Engineer: The target is bacterial NAD(P)H dehydrogenase (quinone): MNVLIVYAHPESQSLNGSLKDFAVSHLQAAGHNVQISDLYAMQWKAALDAGDNTEPSPGPFQPSQDSQRAYQNGTQSHDIAAEQEKLQWADTVIFQFPLWWFSMPAIMKGWVERVYAYGFAYGVGEHSDTHWGDRYGEGKMAGKRAMLMVTTGGWEPHYSARGINGPIDELLFPIHHGILHYPGFSVLPPLVFYRTGRMDETRYAQICAEMSHRLDTLESATPISFRQQNGGDYAIPSLILKPEIAPEKNGFAAHLK

The starting minibinder is: MSDEEQIELAVLNFRVKKLYHEEMGKEGRTPEAFLKFAREYVEKNEPDDIVRAYMKYVTSLVQ

A model of the two together, with the target as the first chain:
Amino acid sequence: MNVLIVYAHPESQSLNGSLKDFAVSHLQAAGHNVQISDLYAMQWKAALDAGDNTEPSPGPFQPSQDSQRAYQNGTQSHDIAAEQEKLQWADTVIFQFPLWWFSMPAIMKGWVERVYAYGFAYGVGEHSDTHWGDRYGEGKMAGKRAMLMVTTGGWEPHYSARGINGPIDELLFPIHHGILHYPGFSVLPPLVFYRTGRMDETRYAQICAEMSHRLDTLESATPISFRQQNGGDYAIPSLILKPEIAPEKNGFAAHLK
Amino acid sequence: MSDEEQIELAVLNFRVKKLYHEEMGKEGRTPEAFLKFAREYVEKNEPDDIVRAYMKYVTSLVQ
Repeated sequence: MNVLIVYAHPESQSLNGSLKDFAVSHLQAAGHNVQISDLYAMQWKAALDAGDNTEPSPGPFQPSQDSQRAYQNGTQSHDIAAEQEKLQWADTVIFQFPLWWFSMPAIMKGWVERVYAYGFAYGVGEHSDTHWGDRYGEGKMAGKRAMLMVTTGGWEPHYSARGINGPIDELLFPIHHGILHYPGFSVLPPLVFYRTGRMDETRYAQICAEMSHRLDTLESATPISFRQQNGGDYAIPSLILKPEIAPEKNGFAAHLK
Repeated sequence: MSDEEQIELAVLNFRVKKLYHEEMGKEGRTPEAFLKFAREYVEKNEPDDIVRAYMKYVTSLVQ
């Protein structure tokens, strides 16, 4: 299958760099085609601005509307268009990054903001009394799978159900649901490596073994059971869960089946 | 190549990278310099079949 790795770490000799190298080697040995977006090596422009359109409008910059026009007219900057071609090519997308300040690195967030153009990642599909655009389970990424591979120096109990940093599932929810499920990906369970400080050969071998197992199951793994926006669980146009759907749940947990 | 063999080569490369960083410092870090260091290290310290497998593995990562 075609696998895209979107990877963010400034040091190629880091643990993250070594894990990216192992993942590429393992996937290629298994017969996959692999592409990499090594964001730091690419010197990826992280800040969305008017320069993302080669033919800017004469009025004030309007990020969504200008993104829509550039996508429709083929006037996006070449780096954005090239990443969209990688996304279209991919059957599975892996986002690999250290958990910096409770989220993805700024450069990777910048990749999402610039690449996720209006008409490509949002603003897709029709609106009616029974359908409110192609999103949250539908959209141009439909039929593709996505997974997070995350490292943290922090200790696993700190990210547990009563851990001071917040549960890892809740920290990752905006990425899984808002960045991956939203444009149509089937979202695989994340792979999270804790306590990545002083790494030794025994620990590194264990991490590689866990990674190889997860990479061997990219096609067969059961996705996280998110609700489909247009699947009947949500009232339209409010997109609030119908009263009979999970009436005892609120917050992020209510959007899991 | 089995998953266990791949992991063994990855662990060897983890070791070589660590030693390279400790000896080379910050300057002179190029793919060519790393490959030279890596070959010299594994030729001295590993059996010939491991040297061949490792050099094939690490060369694929650099390119």

Analyst: All structures and binding effects here are computed estimates, untested by experiment.

Engineer: What's the verdict on D3→N/L61→F? The binder's D3, in helix 1, sits near target D216, and L61, in helix 3, rests against target D21.

Analyst: Favorable: predicted binding is stronger, so this becomes the template. N3 hydrogen-bonds to target S212, while F61 keeps the D21 contact. Removing repulsion between two aspartates probably helps, though either edit could be responsible.

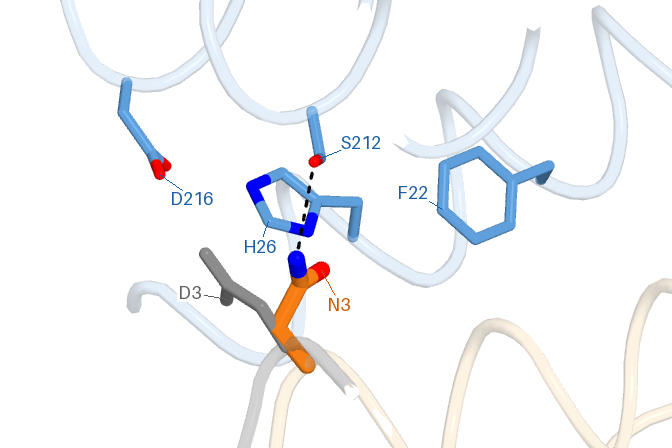
D3→N near target S212 and D216, with the old side chain gray, the new one orange and target residues blue. Dashes in these pictures mark polar contacts in a single prediction; the text counts only contacts that most of the models share.

Engineer: Would A10→Y/F34→Q be a step backward? A10, in helix 1, touches target F22, and F34, in helix 2, grazes target Q13.

Analyst: Yes, predicted binding worsens sharply, and the template stays. No reliable bound arrangement emerges. Tyrosine may be too bulky for alanine's space.

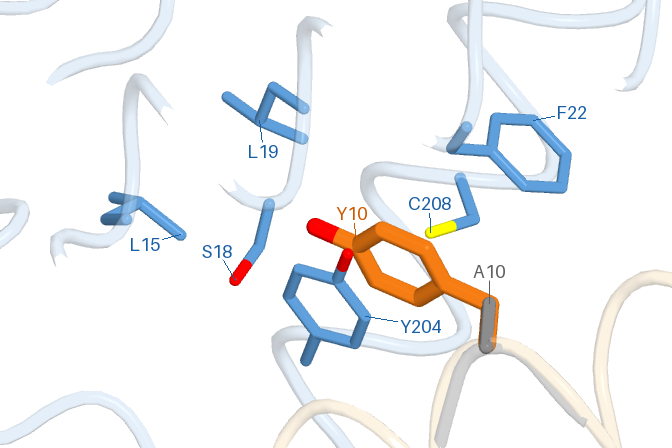
A10→Y overlaid on the earlier pose, with target S18, F22 and Y204.

Engineer: Would skipping A10→S/K17→R/V62→Y mean missing a better predicted binder? A10 meets target F22; K17, in helix 1, engages target S12, Q13, S18 and D21; V62 has no steady contact.

Analyst: Yes, it's predicted to bind better and becomes the template. S10 adds a hydrogen bond to target Y204, which binder V11 now touches too. R17 keeps lysine's contacts except S12, and Y62 brushes Q13. A small hydroxyl plausibly suits position 10, but its contribution isn't isolated.

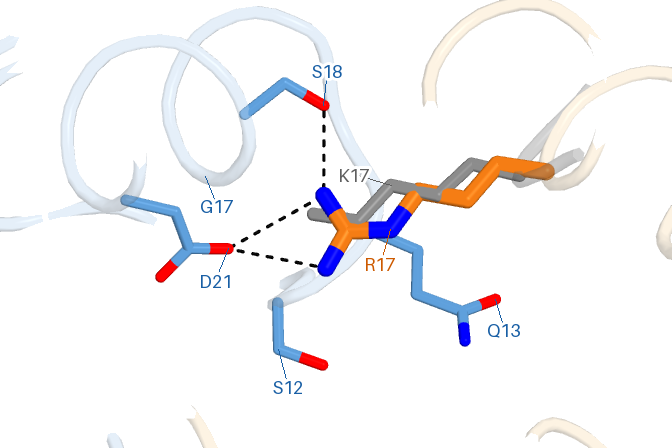
K17→R beside target Q13, S18 and D21.

Engineer: Is I7→A/F34→R predicted to bind more weakly or more strongly? I7, in helix 1, nestles among target F22, A205, C208 and A209, while F34 skims Q13.

Analyst: Much more weakly, the predictions suggest, so neither edit stays. The binder's placement becomes uncertain. Alanine probably leaves that hydrophobic patch underfilled.

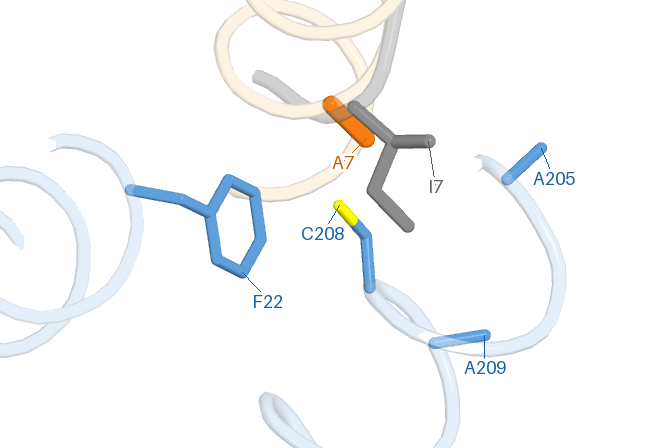
I7→A among target F22, A205, C208 and A209.

Engineer: Does V11→I/F14→S weaken modeled binding? In helix 1, V11 touches target E201, Y204 and A205, and F14 covers target M199, D200, E201 and Y204.

Analyst: Yes, predicted binding falls steeply, and we keep the template. With no dependable pose, I can only suspect that losing the broad aromatic surface hurts most.

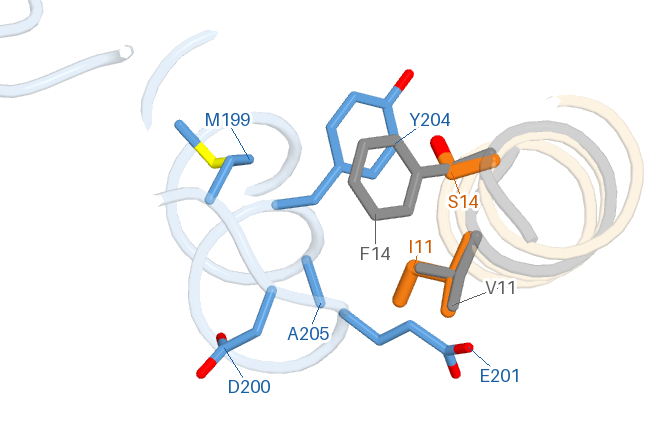
V11→I/F14→S overlaid on the earlier pose, with target M199, E201 and Y204.

Engineer: What's the verdict on S10→N/V11→T/F34→Y? S10 hydrogen-bonds to target Y204, V11 lies against the same residue, and F34 grazes target Q13.

Analyst: Unfavorable: far weaker predicted binding, so all three are discarded. No convincing pose appears. Asparagine may crowd position 10, and threonine may put a hydroxyl where a methyl fits better.

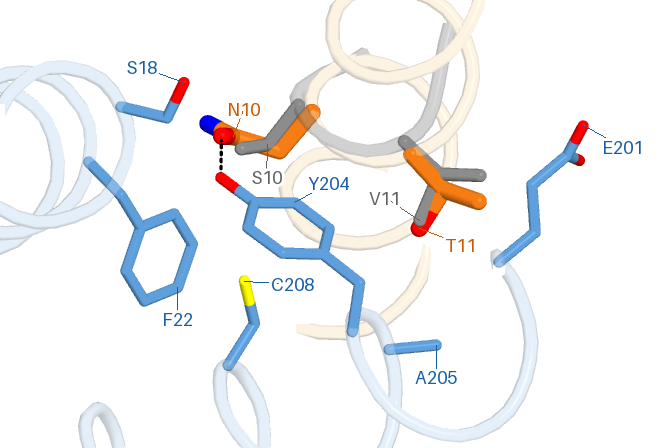
S10→N/V11→T near target F22, Y204 and A205.

Engineer: Would F14→Y/Y62→H be a step backward? F14 lies across target M199 through E201 and Y204; Y62, in helix 3, brushes target Q13.

Analyst: No, predicted binding more or less stands still, and the template is unchanged. Y14 keeps those contacts except D200, while H62 has no steady partner. Either aromatic ring seems workable at 14.

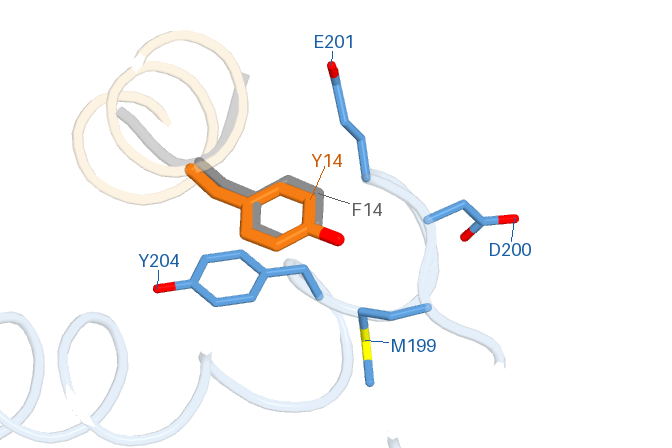
F14→Y beside target M199, D200, E201 and Y204.

Engineer: Would dropping S10→V/H21→S mean missing a better predicted binder? S10 contacts target F22 and Y204, and the binder's H21, in helix 1, hydrogen-bonds to target Q13.

Analyst: No, drop it; predicted binding declines greatly. V10 touches target S18 and Y204 without the hydrogen bond, and S21 loses Q13. The binder shifts, losing hydrogen bonds to target S212 and H26 and I7's contact with A205. Valine's branching may push the helix aside.

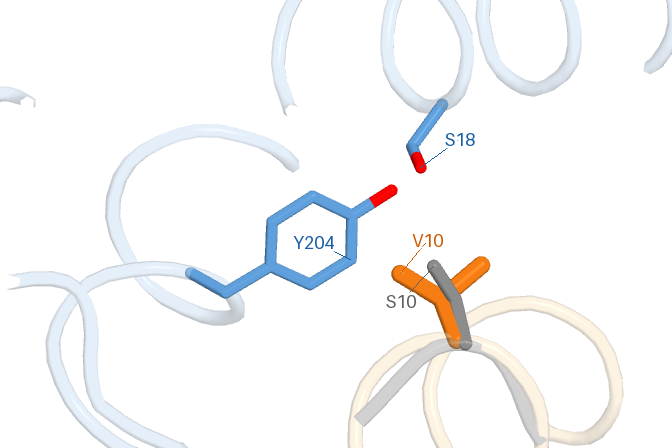
S10→V with target S18 and Y204, the old binder overlaid on the new pose.

Engineer: Is Q6→R/E27→L expected to be weaker or stronger than the template? In helix 1, Q6 hydrogen-bonds to target H26, while E27 has no lasting target contact.

Analyst: Stronger, by prediction, and both edits carry forward. R6 leans on target A29, and L27 stays out of contact. These contacts don't readily explain the gain.

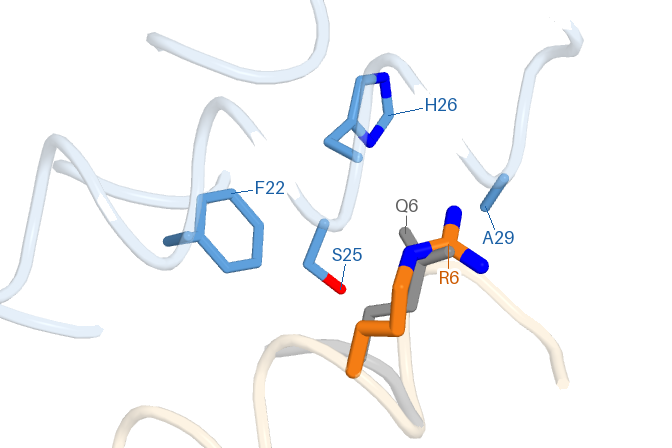
Q6→R near target S25, H26 and A29.

Engineer: Does S10→H/F61→W weaken computed binding? S10 sits against target F22 and Y204, and F61 against target D21.

Analyst: Yes, predicted binding is much weaker, so the template holds. H10 touches target D21 and F22 but loses Y204; W61 still meets D21. Histidine probably cannot fit where serine makes its hydrogen bond.

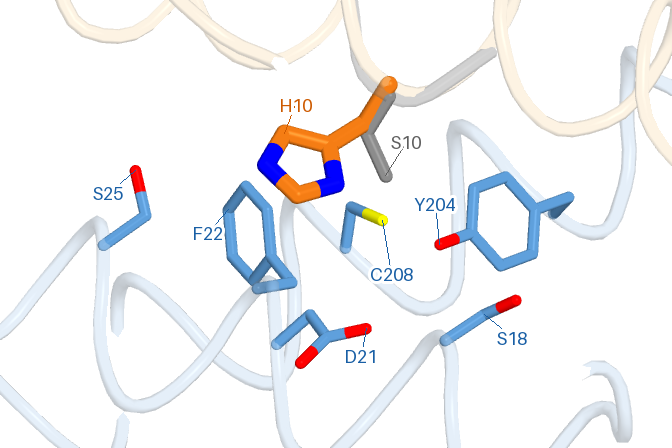
S10→H among target D21, F22 and Y204.

Engineer: What's the verdict on N3→D/R6→D? N3 now hydrogen-bonds to target H26 and S212, and R6 touches target A29.

Analyst: Unfavorable: expected binding is far weaker, and neither edit is kept. There is no trustworthy pose, but the added negative charges plausibly bring back repulsion from target D216.

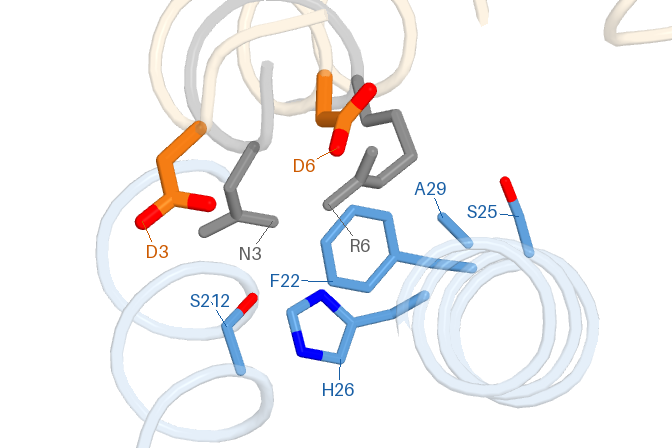
N3→D/R6→D overlaid on the earlier pose, with target H26, A29 and S212.

Engineer: Would H21→R/I50→T be a step backward? H21 rests on target Q13; I50, in helix 3, makes no steady target contact.

Analyst: No, a predicted step forward, and the new template. R21 still touches Q13 and hydrogen-bonds to its backbone, while T50 remains off the interface. Arginine's reach is the likelier explanation.

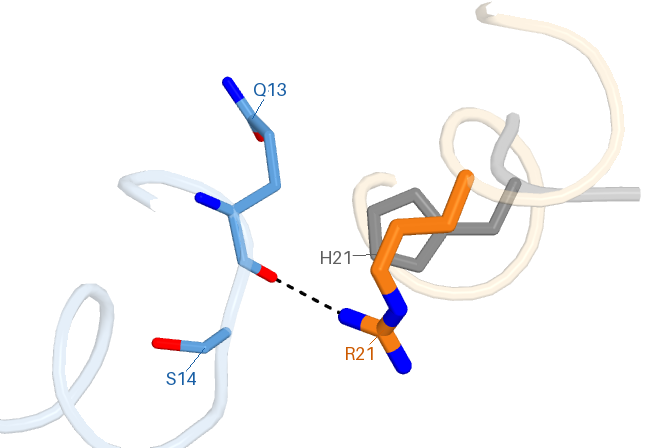
H21→R beside target Q13 and S14.

Engineer: Would leaving out Y20→F/F61→Y mean missing a better predicted binder? Y20, in helix 1, contacts target Q13, and F61 contacts target D21.

Analyst: No, leave it out; predicted binding drops sharply. Both contacts persist, and binder F14 even gains target L15, so the contacts don't account for the loss.

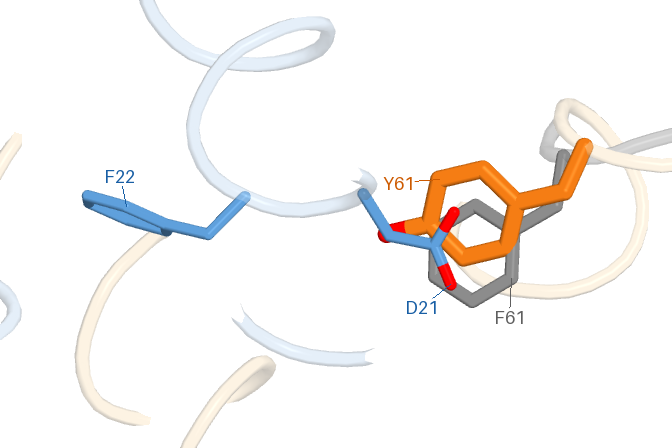
F61→Y near target D21 and F22.

Engineer: Is R17→Q/F61→G expected to bind more weakly or more strongly? R17 hydrogen-bonds to target Q13 and S18 and forms a salt bridge with target D21, which F61 also touches.

Analyst: Far more weakly in the prediction, so the template remains. Q17 keeps the hydrogen bonds but loses the salt bridge, and G61 only skims target K20 and D21. Binder R21 stops packing against Q13, although R6 gains target S25. Losing both charge pairing and cover around D21 probably matters.

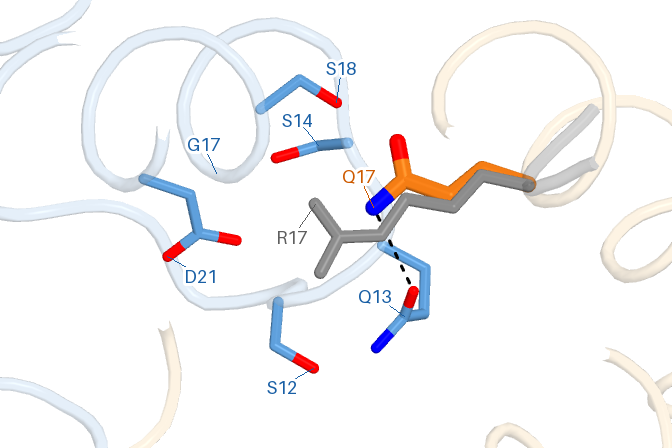
R17→Q beside target Q13, S18 and D21.

Engineer: Does S10→Q/Y20→L weaken predicted binding? S10 meets target F22 and Y204, and Y20 lies against target Q13.

Analyst: Yes, modeled binding suffers badly, and both edits are set aside. The pose is unresolved. Glutamine may again exceed the room at position 10.

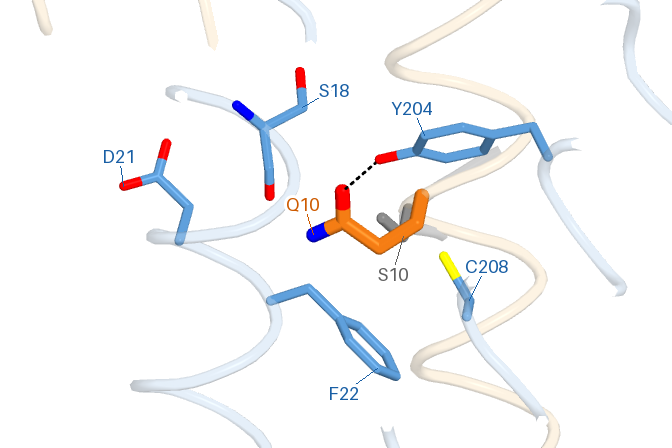
S10→Q among target S18, F22 and Y204.

Engineer: What's the verdict on F14→M/F34→P/F61→N? These rings touch the target's M199 through E201 and Y204, its Q13, and its D21, respectively.

Analyst: Unfavorable: much weaker predicted binding, leaving the template as it is. M14 loses M199 and D200, P34 and N61 keep their partners, and binder R6 gains target S25. Reduced aromatic packing could contribute, as could proline straining helix 2.

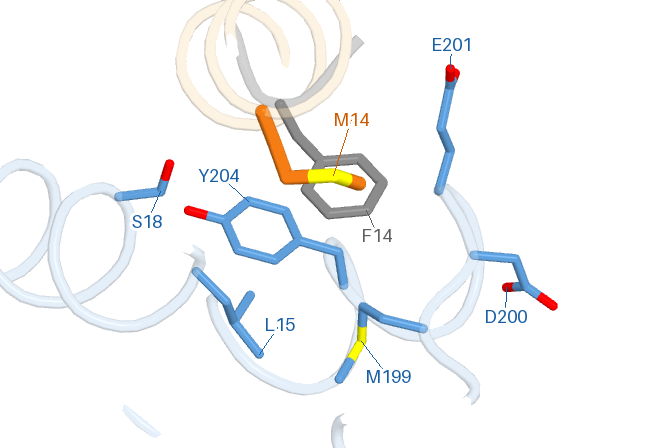
F14→M beside target M199, D200, E201 and Y204.

Engineer: Which design is best overall?

Analyst: The one carrying D3→N/Q6→R/A10→S/K17→R/H21→R/E27→L/I50→T/L61→F/V62→Y. It is predicted to bind far better than the start, with a confidently modeled interface: MSNEERIELSVLNFRVRKLYREEMGKLGRTPEAFLKFAREYVEKNEPDDTVRAYMKYVTSFYQ

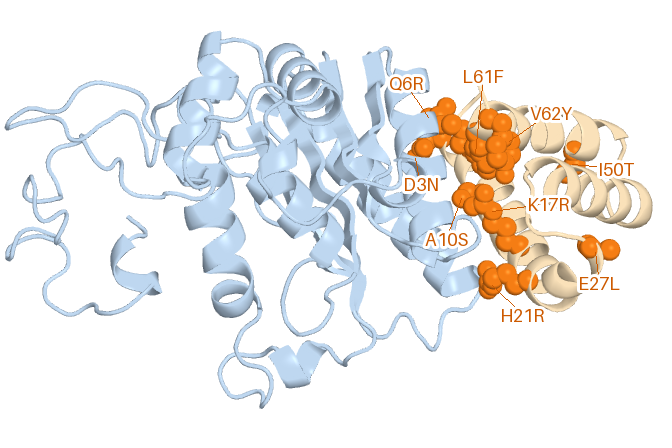
The final complex, with the target pale blue, the binder pale orange and side chains that differ from the start as orange spheres.

Engineer: What does this target want from a binder?

Analyst: The predictions favor an interface carried by helix 1, with hydrophobic I7 and V11 and an aromatic residue at 14 covering the target around F22, Y204 and A205. Binder position 10 favors something small, with serine able to hydrogen-bond to Y204.

Around that center, they favor positive binder residues facing target acids: R15 with E201, R17 with D21 and loop residue R29 with E11. Neutral N3 hydrogen-bonds to target H26 and S212, binder Y20, R21 and F34 gather around target Q13, and binder Y57 and F61 cover target S25 and D21.

They disfavor anything larger than serine at 10, smaller side chains at 7 or 14, acids at 3 and 6, losing the charge at 17, and the tested replacements of Y20, F34 and F61. Because every design combines edits, each single-position preference remains an inference.